Engineer: The target is RsfS, a ribosomal silencing factor from Pasteurellaceae. Its site spans strands, adjoining loops and a helical stretch.

Target: MRERNVEQNLVEFLTKTLDDLKAQDILAIDVKGKSSITDTMILATGTSSRHVASTAERLITEAKQAGFEVFGDEGKAVADWIVVDFGQAIVHLLQSDSREMYQLEKLWA

Starting minibinder: MEEEIKEEAKKAFENEDYEKAIKILQEAIKNSPSRSYSLLLIRIAIEIGKKTDSYEEYLKILFQ

Predicted structure:
């Protein structure tokens, strides 16, 4: 029987769920040794602030139903960039008119 | 105590005292590491970067 580590299962779940919710440009970035808070940053783009907000809420709900812990979230009030903390991964969900997606990869490189 | 620290930082940010907001959370993380402090600091740094067009500067500080 093959076993997967918890981080890999979490990242696969989050990526698939984001894709199912129609988030675009989904990218997982390994930040071990660069970040003190998590192992993987997952970037995804929503087409509007409404899409960003609904995707974050659905992601949180579905993660909890699948048995993953959610440690917190920030940014829902404006919803142009929401951060959701899953522990071993943090999801950054950004509105599509943000250029910072390319810059974020540079910051963690 | 944790809620008081986070409210103080949010209030400083709302008053546009960005250096104070960052300092409050950085000192809190140094004294008693917490995921909620770190997540709020990330959120505040994002907002400052948007408002000042100094994205790379503020986000780099968070991860050093």
């Amino acid at each position: 029987m093959r076993e997967r580590n918890v981080e890999q299962n979490l990242v696969e779940f989050l990526t698939k769920t984001l894709d199912d919710l129609k988030a675009q440009d989904i990218l997982a970035i390994d930040v071990k040794g660069k970040s003190s808070i998590t192992d993987t940053m997952i970037l995804a783009t929503g087409t509007s602030s409404r899409h960003v907000a609904s995707t974050a809420e659905r992601l949180i709900t579905e993660a909890k139903q699948a048995g993953f812990e959610v440690f917190g979230d920030e940014g829902k009030a404006v919803a142009d960039w929401i951060v959701v903390d899953f522990g071993q991964a943090i999801v950054h969900l950004l509105q599509s008119d943000s250029r910072e997606m390319y810059q974020l990869e540079k910051l963690w490189a | 105590m944790e809620e008081e620290i986070k409210e103080e930082a949010k209030k400083a940010f709302e008053n546009e005292d960005y250096e104070k907001a960052i300092k409050i959370l950085q000192e809190a993380i140094k004294n008693s590491p917490s995921r909620s402090y770190s997540l709020l600091l990330i959120r505040i740094a994002i907002e400052i970067g948007k408002k000042t067009d100094s994205y790379e500067e503020y986000l780099k500080i968070l991860f050093q």

How do they meet?

Analyst: Binder helix 3 crosses the target's strands around Trp81 and Asp85, while helix 4 reaches Leu107 and Trp108. All structures and outcomes here are computed, not measured.

Engineer: What comes of methionine in place of the binder's Arg43, valine in place of Ile46 and serine in place of Lys60?

Analyst: They are predicted to be neutral, so the parent sequence stays. In a shifted pose, Met43 packs against the target's Trp81 without arginine's hydrogen bond to its backbone, while Val46 adds Tyr102 and Leu104, perhaps compensating. Position 60 makes no lasting contact.

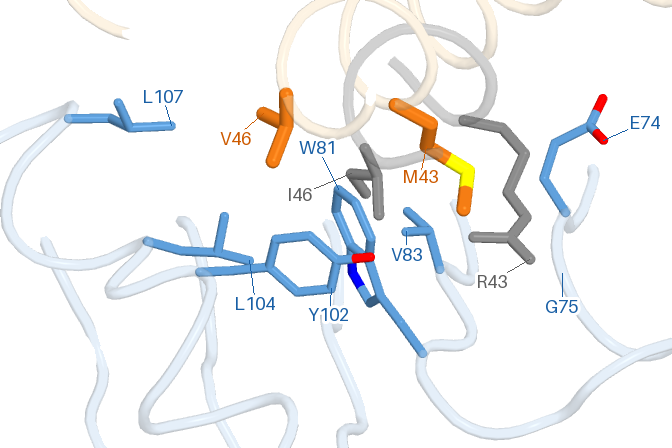
Methionine and valine (orange) replacing Arg43 and Ile46 (gray), with target Trp81 and Tyr102 (blue). Dashes in these pictures mark polar contacts in a single prediction; the text follows the consensus of the predictions, so the two can differ.

Engineer: Arginine in place of Lys10, lysine in place of Arg43 and valine in place of Lys50?

Analyst: Predicted affinity is higher, and this becomes the parent sequence. The binder shifts: Arg10, on helix 1, gains a salt bridge to target Glu74, and Lys43 keeps the backbone bond. Val50 trades a salt bridge with target Asp80 for hydrophobic packing on Met101 and Tyr102. No substitution can be credited alone.

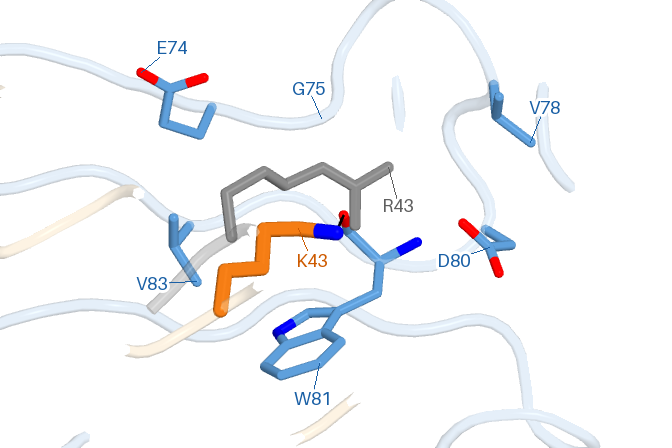
Lysine replacing Arg43, with target Glu74 and Trp81.

Engineer: Alanine in place of Ile42, isoleucine in place of Lys43 and phenylalanine in place of Leu59?

Analyst: This is predicted to be very harmful. The original residues touched the target's Ile37, Trp81 and Leu107 respectively, but no reliable complex emerges to show what changed.

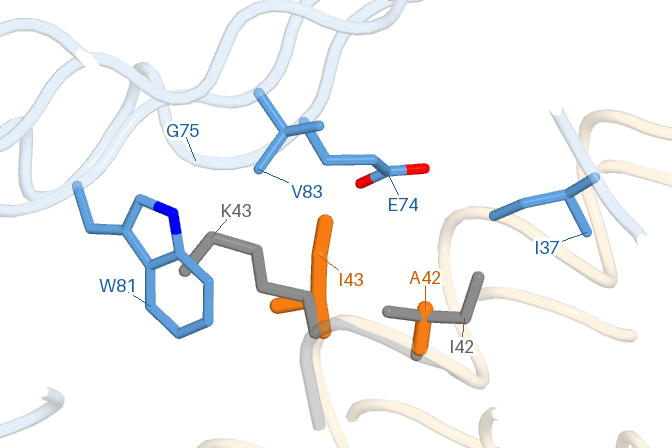
Isoleucine and alanine replacing Lys43 and Ile42, with target Ile37 and Trp81.

Engineer: Just methionine in place of Arg35?

Analyst: That is predicted to impair binding severely, leaving the binder's placement uncertain. Arg35 paired with target Asp85 and hydrogen-bonded to the backbone of Ile37 and Gly87. Methionine can do neither, which probably explains it.

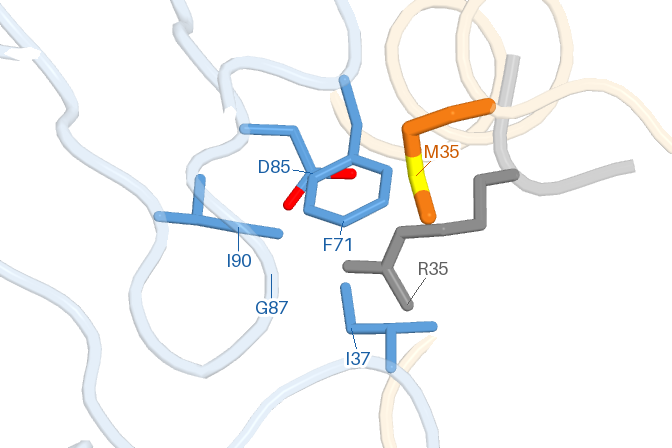
Methionine replacing Arg35, with target Ile37, Asp85 and Gly87.

Engineer: Aspartate in place of Arg35, with tyrosine in place of both Val50 and Phe63?

Analyst: This candidate is far inferior by the score and has no dependable pose. Aspartate would plausibly repel the target's Asp85, though the tyrosines may contribute.

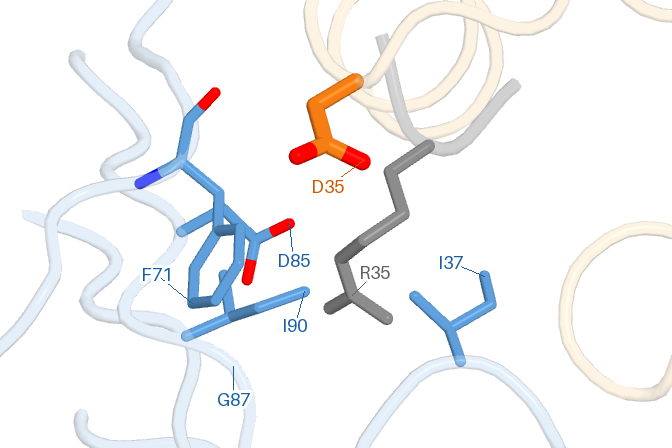
Aspartate replacing Arg35, with target Phe71 and Asp85.

Engineer: Valine in place of Leu39, methionine in place of Ile46 and glutamine in place of Glu47?

Analyst: Predicted affinity is lower. The shorter Val39 loses the target's Asp73, Glu74 and Ile90, and Gln47 loses Trp81, while Met46 keeps its partners. Thinner packing may be responsible.

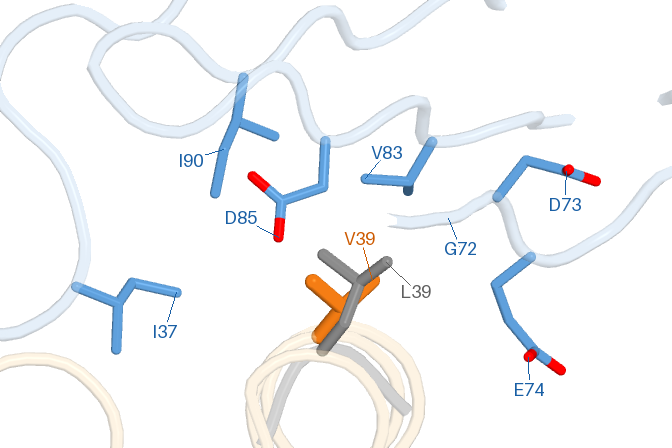
Valine replacing Leu39, with target Val83 and Ile90.

Engineer: Threonine in place of Phe63?

Analyst: It is predicted to be harmless, but isn't kept. Here Phe63 only grazes the target's Lys34, Ser35 and Trp108, so there seems little to lose. Threonine still brushes Lys34.

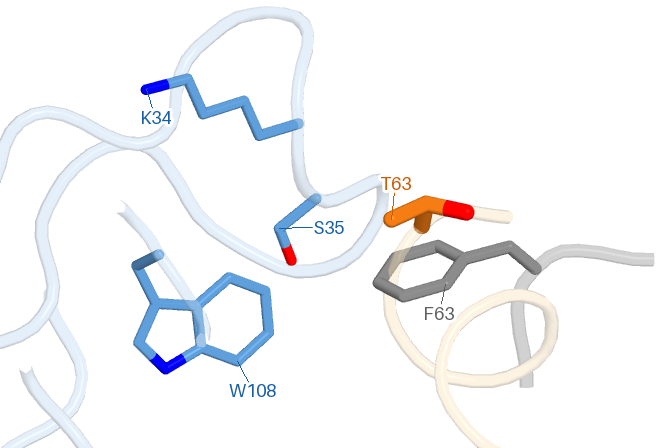
Threonine replacing Phe63, with target Lys34 and Trp108.

Engineer: Threonine in place of Leu59?

Analyst: It is predicted to improve binding and joins the parent sequence. Position 59 still touches target Leu107, while binder Leu62 gains Trp108 and Lys43 gains Val83. A smaller side chain may let helix 4 settle closer.

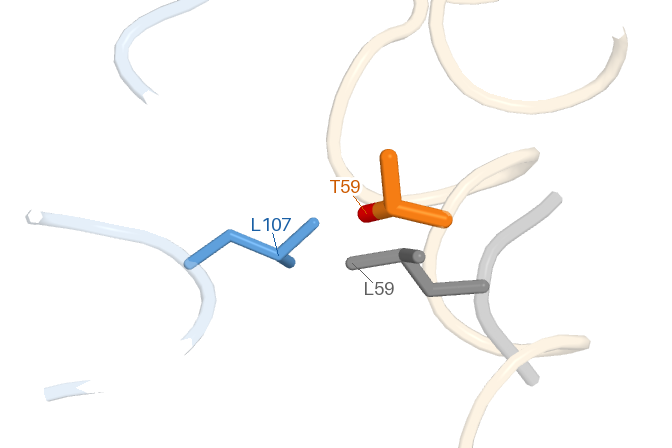
Threonine replacing Leu59, with target Leu107.

Engineer: Lysine in place of Arg10, valine in place of Lys43 and tryptophan in place of Tyr55?

Analyst: They are predicted to be strongly deleterious. Lys10 keeps the salt bridge, but Val43 and Trp55 lose hydrogen bonds to the target backbone at Trp81 and Tyr102. New bonding between binder Gln64 and target Ser36 apparently cannot compensate.

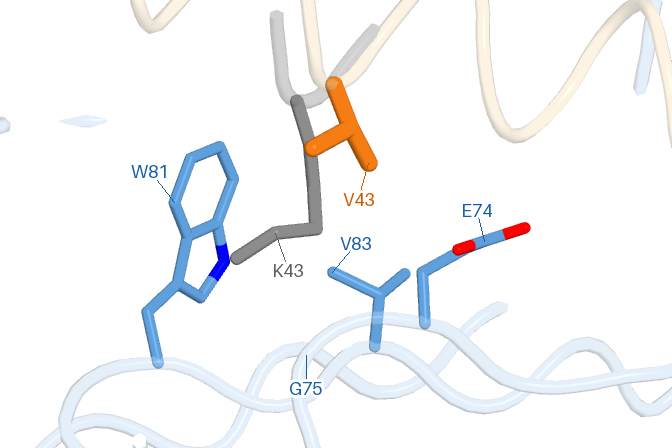
Valine replacing Lys43, with target Trp81 and Val83.

Engineer: Glutamine in place of Arg10, leucine in place of Glu47 and tyrosine in place of Phe63?

Analyst: Predicted affinity is much lower. Uncharged Gln10 loses the bridge to target Glu74, which binder Leu40 and Lys43 also leave, a plausible cause. Leu47 keeps its partners, while Tyr63 bonds to the target's Leu107 backbone but loses Lys34 and Trp108.

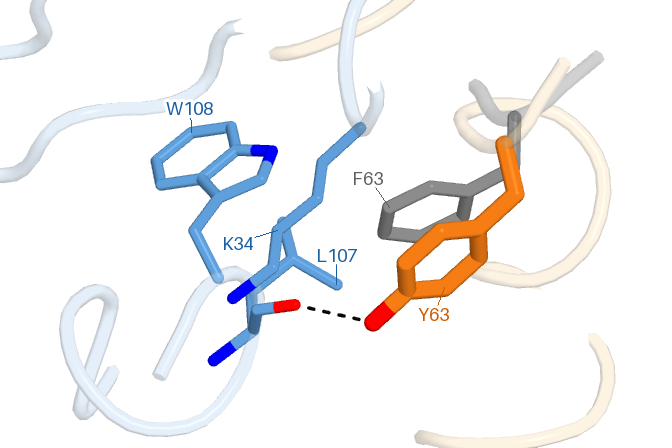
Tyrosine replacing Phe63, with target Leu107 and Trp108.

Engineer: Lysine in place of Arg35, tyrosine in place of Leu39 and glycine in place of Thr59?

Analyst: The candidate is far inferior by the score. Without a trustworthy pose, I can only infer that lysine bonds less extensively than arginine, tyrosine crowds the target's strands, or glycine loosens helix 4.

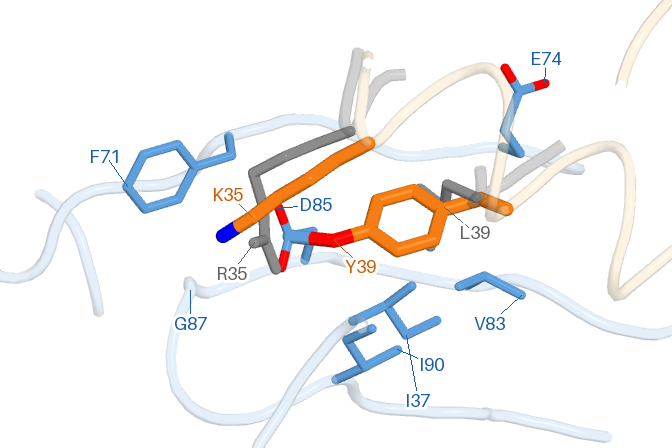
Tyrosine and lysine replacing Leu39 and Arg35, with target Val83 and Asp85.

Engineer: Isoleucine in place of Ser38, methionine in place of Ile46 and tyrosine in place of Phe63?

Analyst: These are predicted to impair binding greatly. Ile38 still meets the target's Ile37, but Met46 loses Leu104, and Tyr63 leaves Trp108 and only skims Leu107. Looser packing on the target's helical stretch may be the cost.

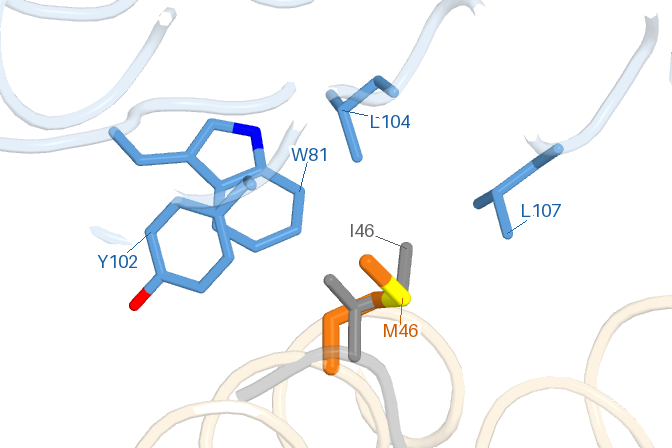
Methionine replacing Ile46, with target Trp81 and Leu104.

Engineer: Glutamate in place of Arg10, alanine in place of Leu39 and histidine in place of Ile46?

Analyst: They are predicted to be very harmful, with no convincing placement. Glutamate could repel target Glu74, alanine removes packing bulk, and polar histidine may not suit the target's Trp81 and Leu104.

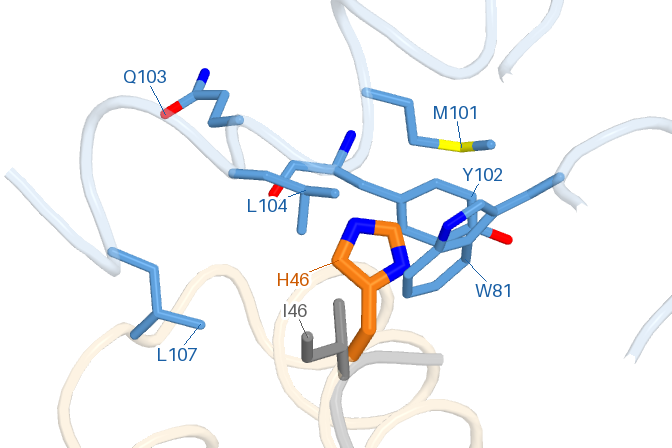
Histidine replacing Ile46, laid onto the parent sequence's pose, with target Trp81 and Leu104.

Engineer: Lysine in place of both Arg10 and Arg35, with methionine in place of Leu39?

Analyst: Predicted affinity is far lower, and the pose is unresolved. Every charge is preserved, so shape and hydrogen bonding presumably matter too, perhaps where Arg35 met the target backbone.

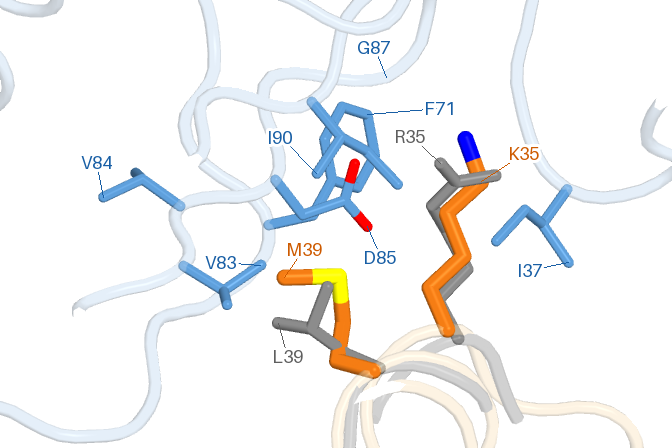
Methionine and lysine replacing Leu39 and Arg35, with target Asp85 and Gly87.

Engineer: Tyrosine in place of Leu40?

Analyst: It is predicted to be highly deleterious. Tyr40 still touches target Glu74, but Arg10's bridge to that residue disappears, perhaps displaced by the ring. Binder Glu47 and Leu62 also lose Trp81 and Trp108.

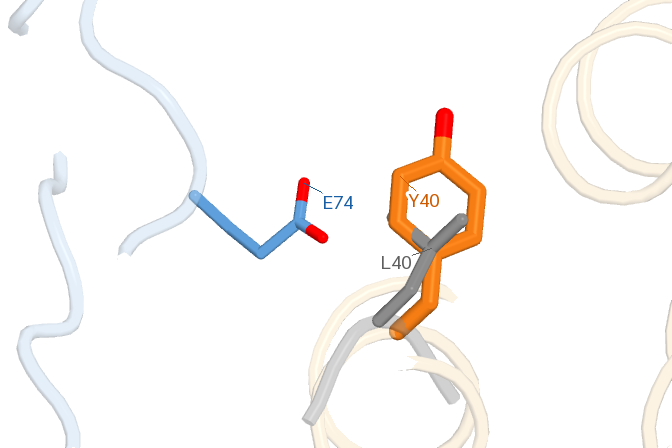
Tyrosine replacing Leu40, with target Glu74.

Engineer: Aspartate in place of Glu19, isoleucine in place of Leu39 and leucine in place of Ile44?

Analyst: Together they are predicted to be beneficial and are kept. Ile39 gives up the target's Asp73 and Glu74 but, unlike valine, retains Ile90. Binder Tyr55 gains packing on Tyr102 and a bond to Gln103's backbone. Positions 19 and 44 make no lasting contact, though indirect effects remain possible.

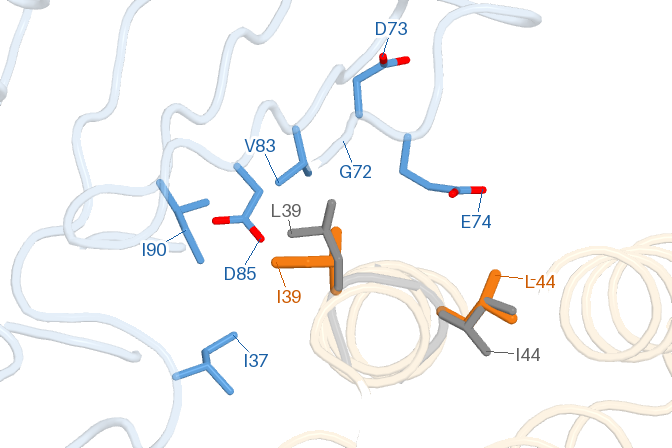
Isoleucine and leucine replacing Leu39 and Ile44, with target Val83 and Ile90.

Engineer: Which candidate is best overall?

Analyst: That last one, far superior to the start by the score: MEEEIKEEARKAFENEDYDKAIKILQEAIKNSPSRSYSILLIKLAIEIGVKTDSYEEYTKILFQ

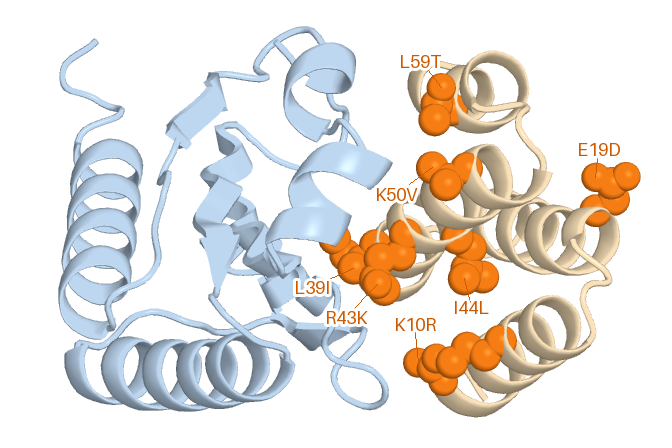
The final complex, target pale blue and binder pale orange, with substituted side chains as orange spheres.

Engineer: What does this target want from a binder?

Analyst: The predictions favor arginine at 35 for the target's Asp85 and nearby backbone, positive charges at 6 and 10 for Glu74, and hydrogen-bond donors at 43 and 55 for the backbone of Trp81 and Tyr102. They favor aliphatic packing from Ile39 on the target's Val83 and Ile90, Ile46 on Trp81 and Leu104, and Val50 on Met101 and Tyr102, with a small threonine at 59 beside Leu107.

They disfavor losing Arg35 or putting a bulky ring at 40. Those lessons and Thr59 rest on single substitutions; the others are inferred from contacts and combined changes.